# Tuning a minibinder against an LPP20-like protein

The target is a lipoprotein LPP20-like domain-containing protein from a Marinimicrobia bacterium.

Target sequence: MYYLNNKRLLVMGFLTLFIISCAAPKSSLPDFFLNPPTSSEYLYGVGNAQKANLALARQTATARARTEVANAVSVKVSSVIKDFLQQSGVGENAQALEFTESVSKQVANISLSGAVVKEASQGDDGMIYVLVEYPLSAVRQAALEEAKKREAQYTELKARQSFEDLEKEIAKLD

Starting binder sequence: EELIRMMIEQLERQMKAAKRMYNNLVEDRRDEEEENGGGGDDVELIDYNIAQAKRAYEQYKKQMDFLKMILKLLLLLQ

Co-folded model of the target and the binder:
């Protein structure tokens, strides 16, 4: 009994010490880059860049962070619409895909210019790091507006559920 | 068990951050070569940071794979 427990304790002790010893020393990385915030109200994106010109580095890192927000927006909007259409009896077809992607891509494009810098820092490694944020309420509002513009396309899909039902589902986007 | 799962999740986030840094630095290196050619102090600093990002990613992955193995062994012993 003691022999087996001691062996397990020693093995776990060695393994724990090994992991601690191999931890990367990254005091120069800002916390928001390693652990981007999560929120029920905002989407976040992070970016980094290393350029000889610091203003260019900040501009590049900001663009990369905004692109991350836009990608997240595209995925969230398209997922909500795709799930709704499947529940409404619309199979995967070119018209359903075109409706879904036209809304999600336009909403994502809107978020590119709307995402604002929340934090920026320069690390000891000489790199610029940027955190941007974009409100989920803005995603919902843009998605509702872009879907409304395409209401006729939705009607042509012949979904069982009404366009108003789609709007209600978009309004719950999180 | 719960502590190990939390450590795995943290390492996954750190790997994602290291990979993001690596990909962006490779892009920055390519841009620097197109404007100024290879070599020079700016490229050397970028190359150093690329190597550091790659090393960090590999270390985090090794640690994560090890913790997953430990978690599997602990579940088998229960």
């Amino acid at each position: 009994m003691y022999y087996l427990n001691n062996k397990r304790l020693l093995v776990m002790g060695f393994l724990t010490l090994f992991i601690i010893s191999c931890a990367a020393p990254k005091s120069s990385l800002p916390d928001f880059f390693l652990n981007p915030p999560t929120s029920s109200e905002y989407l976040y994106g992070v970016g980094n860049a290393q350029k000889a010109n610091l203003a260019l580095a900040r501009q590049t890192a900001t663009a990369r962070a905004r692109t991350e927000v836009a990608n997240a927006v595209s995925v969230k909007v398209s997922s909500v619409i795709k799930d709704f259409l499947q529940q409404s009896g619309v199979g995967e077809n070119a018209q359903a895909l075109e409706f879904t992607e036209s809304v999600s891509k336009q909403v994502a494009n809107i978020s590119l210019s709307g995402a604002v810098v929340k934090e920026a820092s320069q690390g000891d490694d000489g790199m610029i790091y940027v955190l941007v944020e974009y409100p989920l309420s803005a995603v919902r509002q843009a998605a509702l507006e872009e879907a409304k513009k395409r209401e006729a396309q939705y009607t042509e899909l012949k979904a069982r559920q009404s366009f108003e039902d789609l709007e209600k589902e978009i309004a719950k986007l999180d | 068990e719960e502590l190990i799962r939390m450590m795995i999740e943290q390492l996954e986030r750190q790997m994602k951050a290291a990979k993001r840094m690596y990909n962006n630095l490779v892009e920055d290196r390519r841009d620097e070569e197109e404007e100024n050619g290879g070599g020079g102090d700016d490229v050397e600093l970028i190359d150093y940071n690329i190597a550091q990002a790659k090393r960090a990613y590999e270390q985090y992955k090794k640690q994560m794979d090890f913790l997953k193995m430990i978690l599997k062994l602990l579940l088998l012993l229960q």

Each effect comes from comparing modelled complexes, so structures and outcomes alike are computed, not measured.

## Contacts along both binder helices

The starting binder is the working design until a variant surpasses it. The first step is Q14->T + Q63->A. Q14, on the binder's first helix, grazes target L34, and Q63, on the second, rests against target C22. Does the pair compromise binding?

Prediction: No, it matches the working design, which stays. T14 settles against target L34 and A63 against target F18. Neither glutamine seems essential, though opposing effects could cancel.

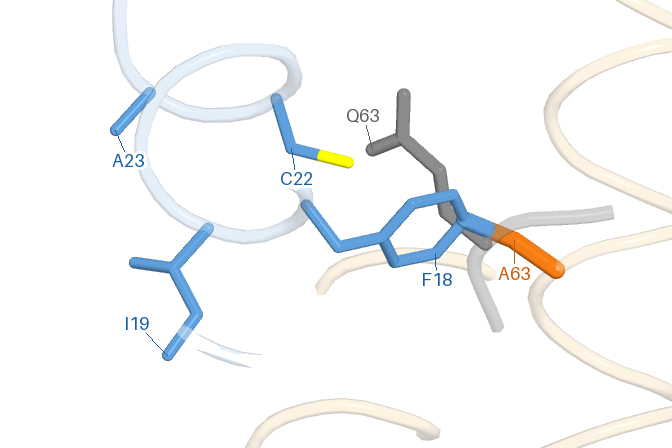
Q63->A near target F18, I19, C22 and A23, with the old side chain gray, the new one orange and target residues blue. In every panel, a dashed line is a polar contact in that particular model; the discussion ignores those that don't recur across predictions.

Next comes A17->Y + N49->R. Binder A17 sits against target F33 and L34, while binder N49 hydrogen-bonds to target Q50 and the backbone of D125. Where does this variant land relative to the working design?

Prediction: Far below it, so both changes are dropped. No reliable bound arrangement emerges. Tyrosine may overfill the alanine's space, or arginine may be too long for its site, but the pairing hides which matters.

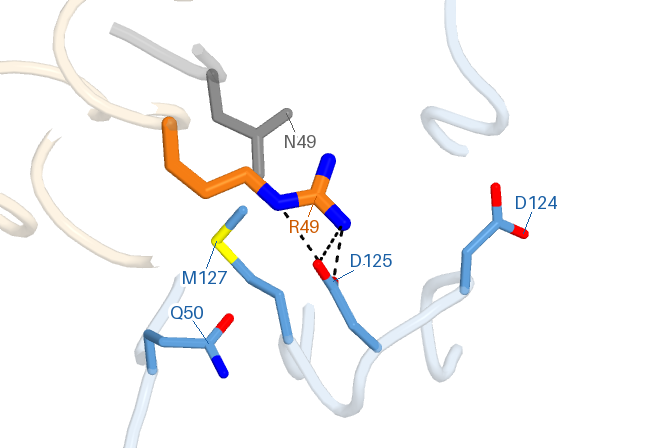
N49->R near target Q50, D124, D125 and M127.

In L25->M + L67->E, the first-helix leucine touches target M127, and the second-helix leucine has no consistent partner. Is this a gain-of-affinity pair?

Prediction: No, affinity falls sharply, and the pair is discarded. Again the binder cannot be placed with confidence. Position 25 may need leucine's branched shape, though neither change is tested alone.

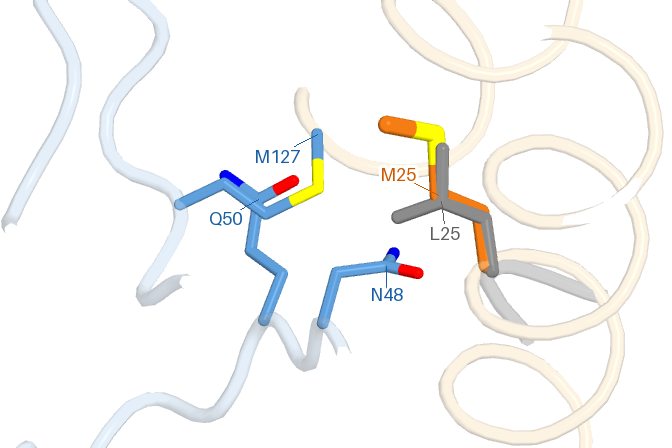
L25->M, laid onto the earlier design's pose, near target N48, Q50 and M127.

## Around target N48, Q50 and D125

N24->A alters a first-helix residue that lies against target N48 and R64, hydrogen-bonding to the former and, through backbone, to the latter. Does it compromise binding?

Prediction: Yes, it does, so N24 stays. Alanine still touches both target residues, but the hydrogen bonds disappear. Packing alone apparently cannot replace them.

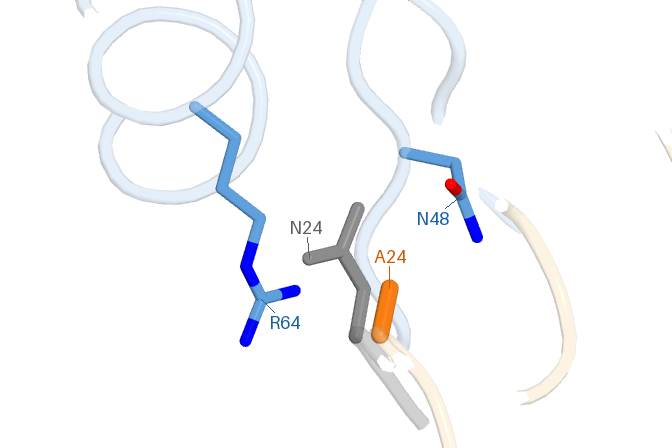
N24->A near target N48 and R64.

L45->K + N49->H changes neighboring turns of the second helix. Binder L45 leans on target Q50, and binder N49 makes its hydrogen bonds to target Q50 and D125. Where does the variant land?

Prediction: Above the working design, and both changes carry forward. K45 lies against target D125, while H49 hydrogen-bonds to that aspartate and touches target M127. Lysine plausibly suits the acidic loop, and histidine offers a compact ring that can both bond and pack. The credit belongs to the pair.

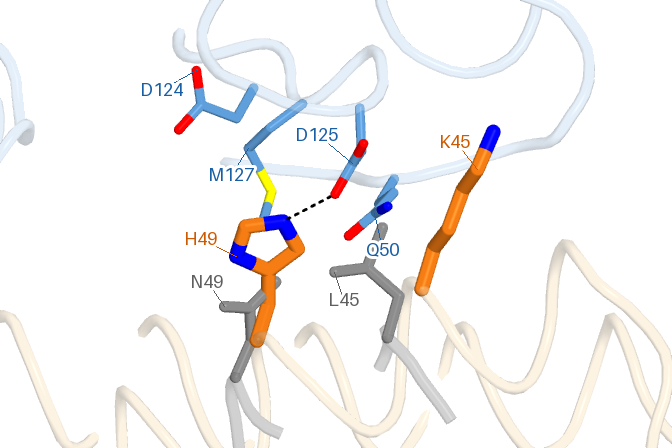
N49->H + L45->K near target Q50, D124, D125 and M127.

One turn earlier in that helix, binder D42 only brushes target A52. Is D42->Q a gain-of-affinity change?

Prediction: Yes, affinity improves, and Q42 joins the working design. It makes fuller contact with target A52, probably because a longer, uncharged side chain reaches the methyl group and sits beside it more comfortably than a carboxylate.

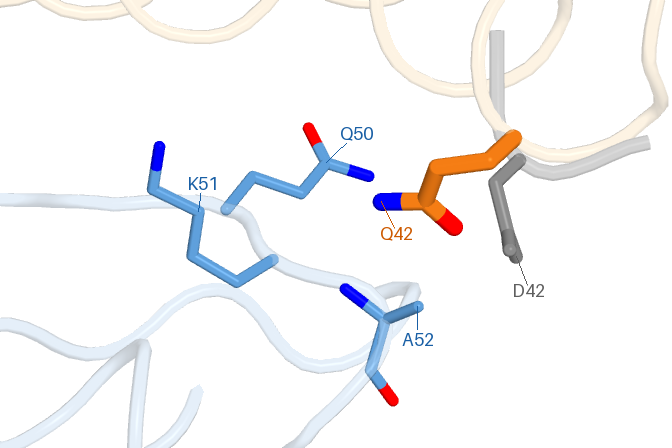
D42->Q near target Q50, K51 and A52.

## Near target P25, L34 and M127

Q14->Y revisits the binder glutamine that skims target L34. Does it compromise binding?

Prediction: No, it is an improvement, and it is kept. Y14 rests on both target P25 and L34, suggesting that a broad ring can bridge these nonpolar residues. The gain comes even though binder L67 and L77 lose contact with target F18 and K7, respectively.

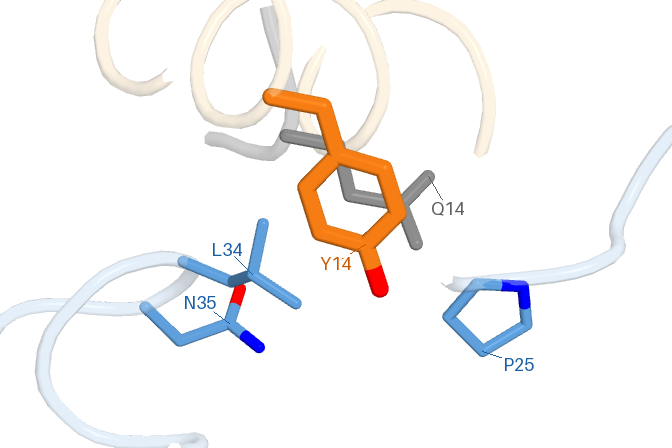
Q14->Y near target P25, L34 and N35.

Y14->I swaps that ring, with its contacts to target P25 and L34, for a branched aliphatic side chain. Where does this variant land?

Prediction: Below the working design, so tyrosine remains. I14 touches only target P25, and binder Q63 loses a hydrogen bond to the backbone of target C22. Like threonine earlier, isoleucine reaches just one partner, so size and shape seem to matter beyond hydrophobicity.

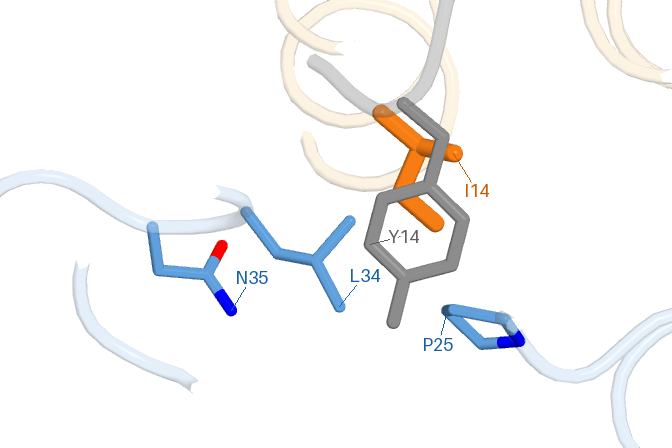
Y14->I near target P25, L34 and N35.

Now consider E1->M + Y60->W. E1, at the binder's tip, has no regular partner, and second-helix Y60 just reaches target K26. Does the pair bring a gain of affinity?

Prediction: Yes, affinity rises, and both changes are adopted. W60 lies against target P25, while M1 stays unengaged. Elsewhere, binder M21 gains contact with target N48, and binder Q63 gives up its hydrogen bond to target C22. Aromatic rings pack well on proline, making tryptophan the likelier contributor, although it is not isolated.

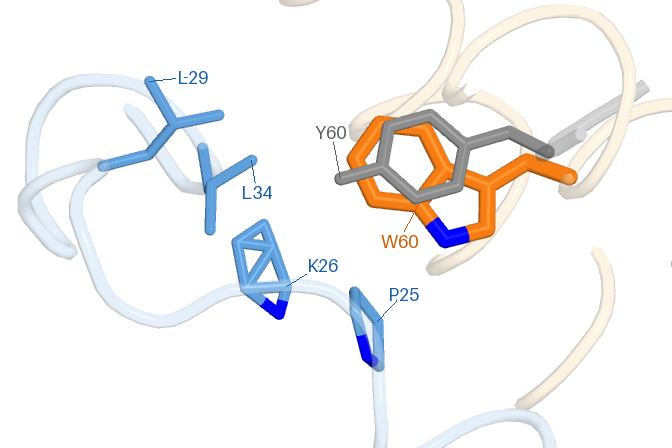
Y60->W near target P25, K26, L29 and L34.

L25->D puts a carboxylate where the binder's leucine meets target M127. Does it compromise binding?

Prediction: Yes, binding weakens, and L25 is retained. D25 hardly reaches target N48 or M127, and binder K45 loses contact with target D125. A short, charged side chain likely makes a poor partner for methionine. The earlier variant with M25 also fared badly, so being nonpolar may not be enough.

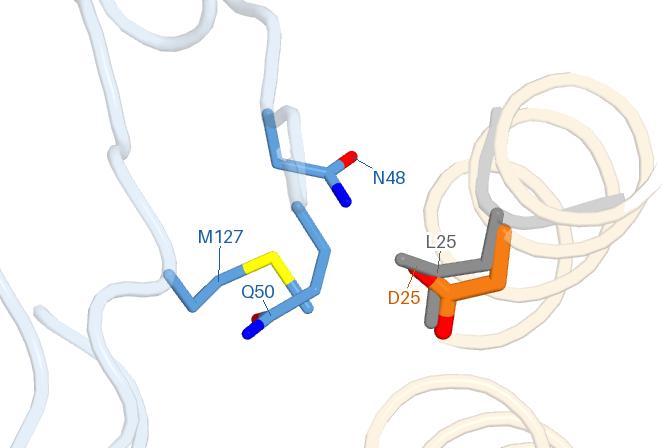
L25->D near target N48, Q50 and M127.

## The target's N-terminal helix and R64

I4->V + L67->A shortens two binder side chains. In the current model, I4 touches target L15 and L67 touches target F18. Where does the variant land?

Prediction: On par, leaving the working design as it is. Neither smaller residue keeps a stable contact, and binder Q63 also parts from target F18. These contacts apparently contribute little.

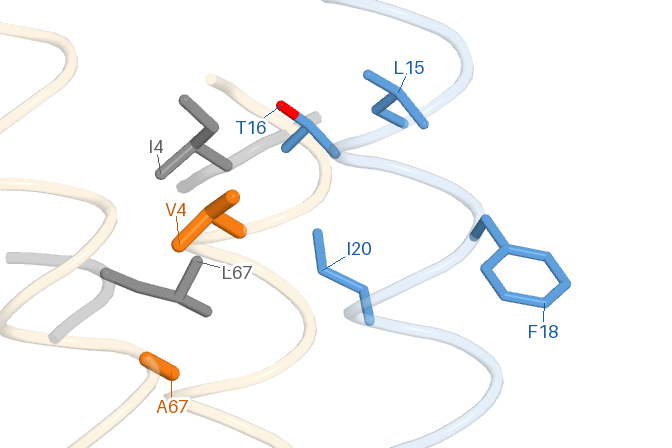
I4->V + L67->A near target L15, T16, F18 and I20.

F66->Y adds a hydroxyl to a second-helix ring that lies against target F14 and F18. Is it a gain-of-affinity change?

Prediction: No, affinity is essentially unchanged, and F66 stays. Y66 keeps only the target F18 contact, while binder L77 picks up target K7. The hydroxyl seems tolerated without adding anything useful.

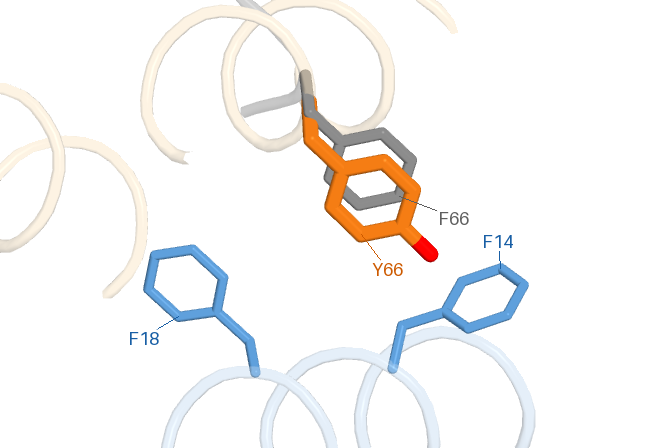
F66->Y near target F14 and F18.

M7->K + L67->E places charges where binder M7 meets target I19 and binder L67 meets target F18. Does this compromise binding?

Prediction: No, it matches the working design and is not adopted. K7 merely grazes target A23, and E67 target I19. Binder I4 loses target L15, and binder Q63 loses target F18 and C22, again suggesting that this region matters little. Tolerance of E67 here casts suspicion on L25->M in the earlier pair, though the surrounding design has since changed.

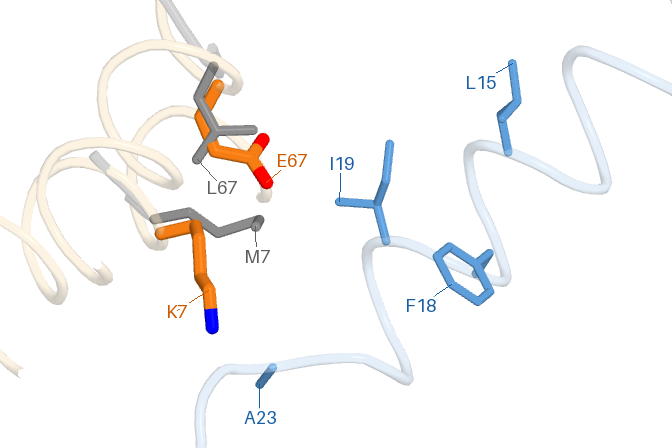
M7->K + L67->E near target L15, F18, I19 and A23.

L11->M + E27->N alters the first helix, where L11 has no lasting target contact and E27 forms a salt bridge with target R64. Where does the variant land?

Prediction: Level with the working design, which stands. M11 finds no partner, and N27 only skims target R64. The bridge may be dispensable because binder D28 also pairs with that arginine.

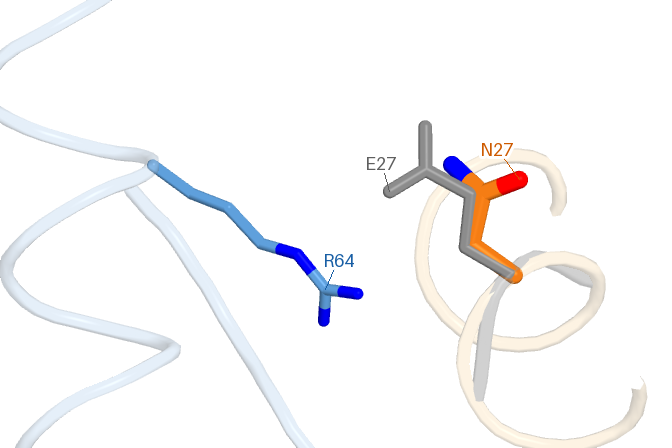
E27->N near target R64.

L77->Q makes a residue near the binder's C-terminus polar. The leucine has no dependable target contact. Is this a gain-of-affinity change?

Prediction: No, affinity stays about the same, so L77 remains. Q77 brushes target K7, presumably too lightly to matter.

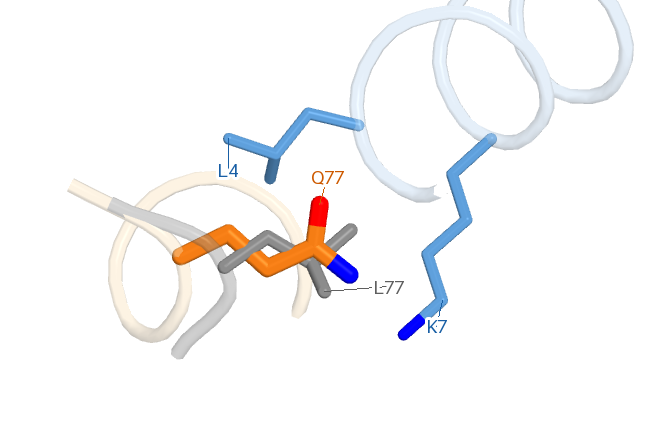
L77->Q near target L4 and K7.

## The pocket around target L29 and F33

M21->F + Q63->Y introduces two aromatic rings. Binder M21 nestles among target L29, F33, N48 and M127, while binder Q63 rests on target F18 and C22. Does the pair compromise binding?

Prediction: No, it holds level, and the working design is unchanged. F21 keeps methionine's partners and adds target Y129, whereas Y63 only grazes target A23. Binder W60 gains target S27, but binder I4 and F66 lose target L15 and F18, respectively. The pocket appears to accept a ring, though gains and losses may offset each other.

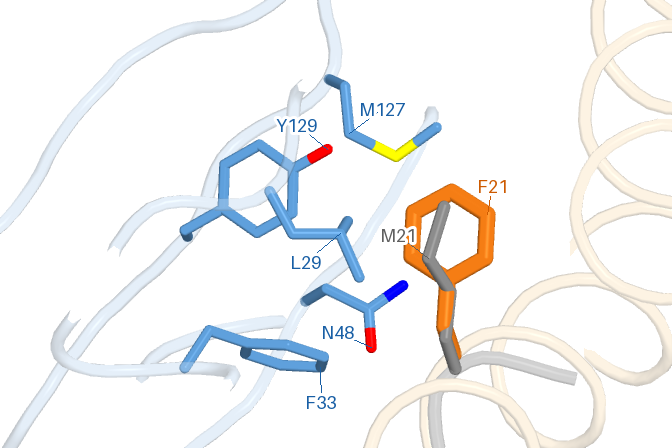
M21->F near target L29, F33, N48, M127 and Y129.

## What this target wants from a binder

The best design overall carries E1->M + Q14->Y + D42->Q + L45->K + N49->H + Y60->W. It is predicted to bind far better than the start, with a confidently modelled interface.

Final binder sequence: MELIRMMIEQLERYMKAAKRMYNNLVEDRRDEEEENGGGGDQVEKIDYHIAQAKRAYEQWKKQMDFLKMILKLLLLLQ

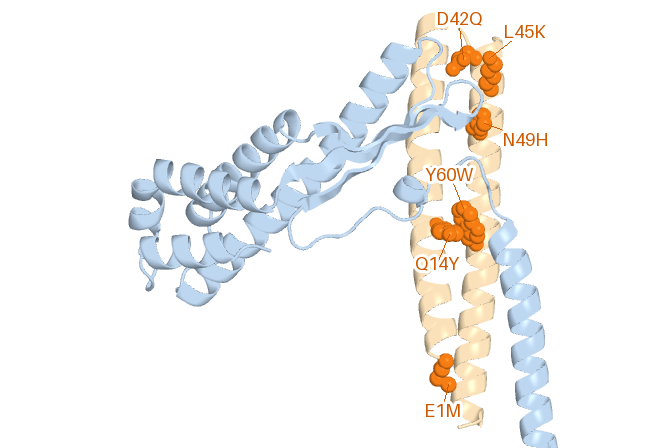
The whole final complex, with the target pale blue, the binder pale orange and side chains that differ from the start as orange spheres.

On the binder's first helix, the predictions favor a broad aromatic at 14 near target L34, a hydrogen-bonding asparagine at 24 for target N48 and R64, and leucine at 25 against target M127. Small A17 and nonpolar M21 meet the patch around target F33, where F21 also seems acceptable. Binder R20, D28 and D31 form salt bridges with target E68, R64 and K51, though none is tested by a change.

On the second helix, the predictions favor neutral Q42 beside target A52 and the K45 and H49 pair at target D125. Binder W60 against target P25 is also favored, at least together with M1.

They argue against removing the hydrogen bonds at binder position 24, placing aspartate at 25 or trading the ring at 14 for isoleucine. Binder Y17, R49 and M25 warrant caution, although each appears only within a poorly performing pair. Changes facing the target's N-terminal helix make little predicted difference, so the fit along its strands and nearby loops deserves the most attention.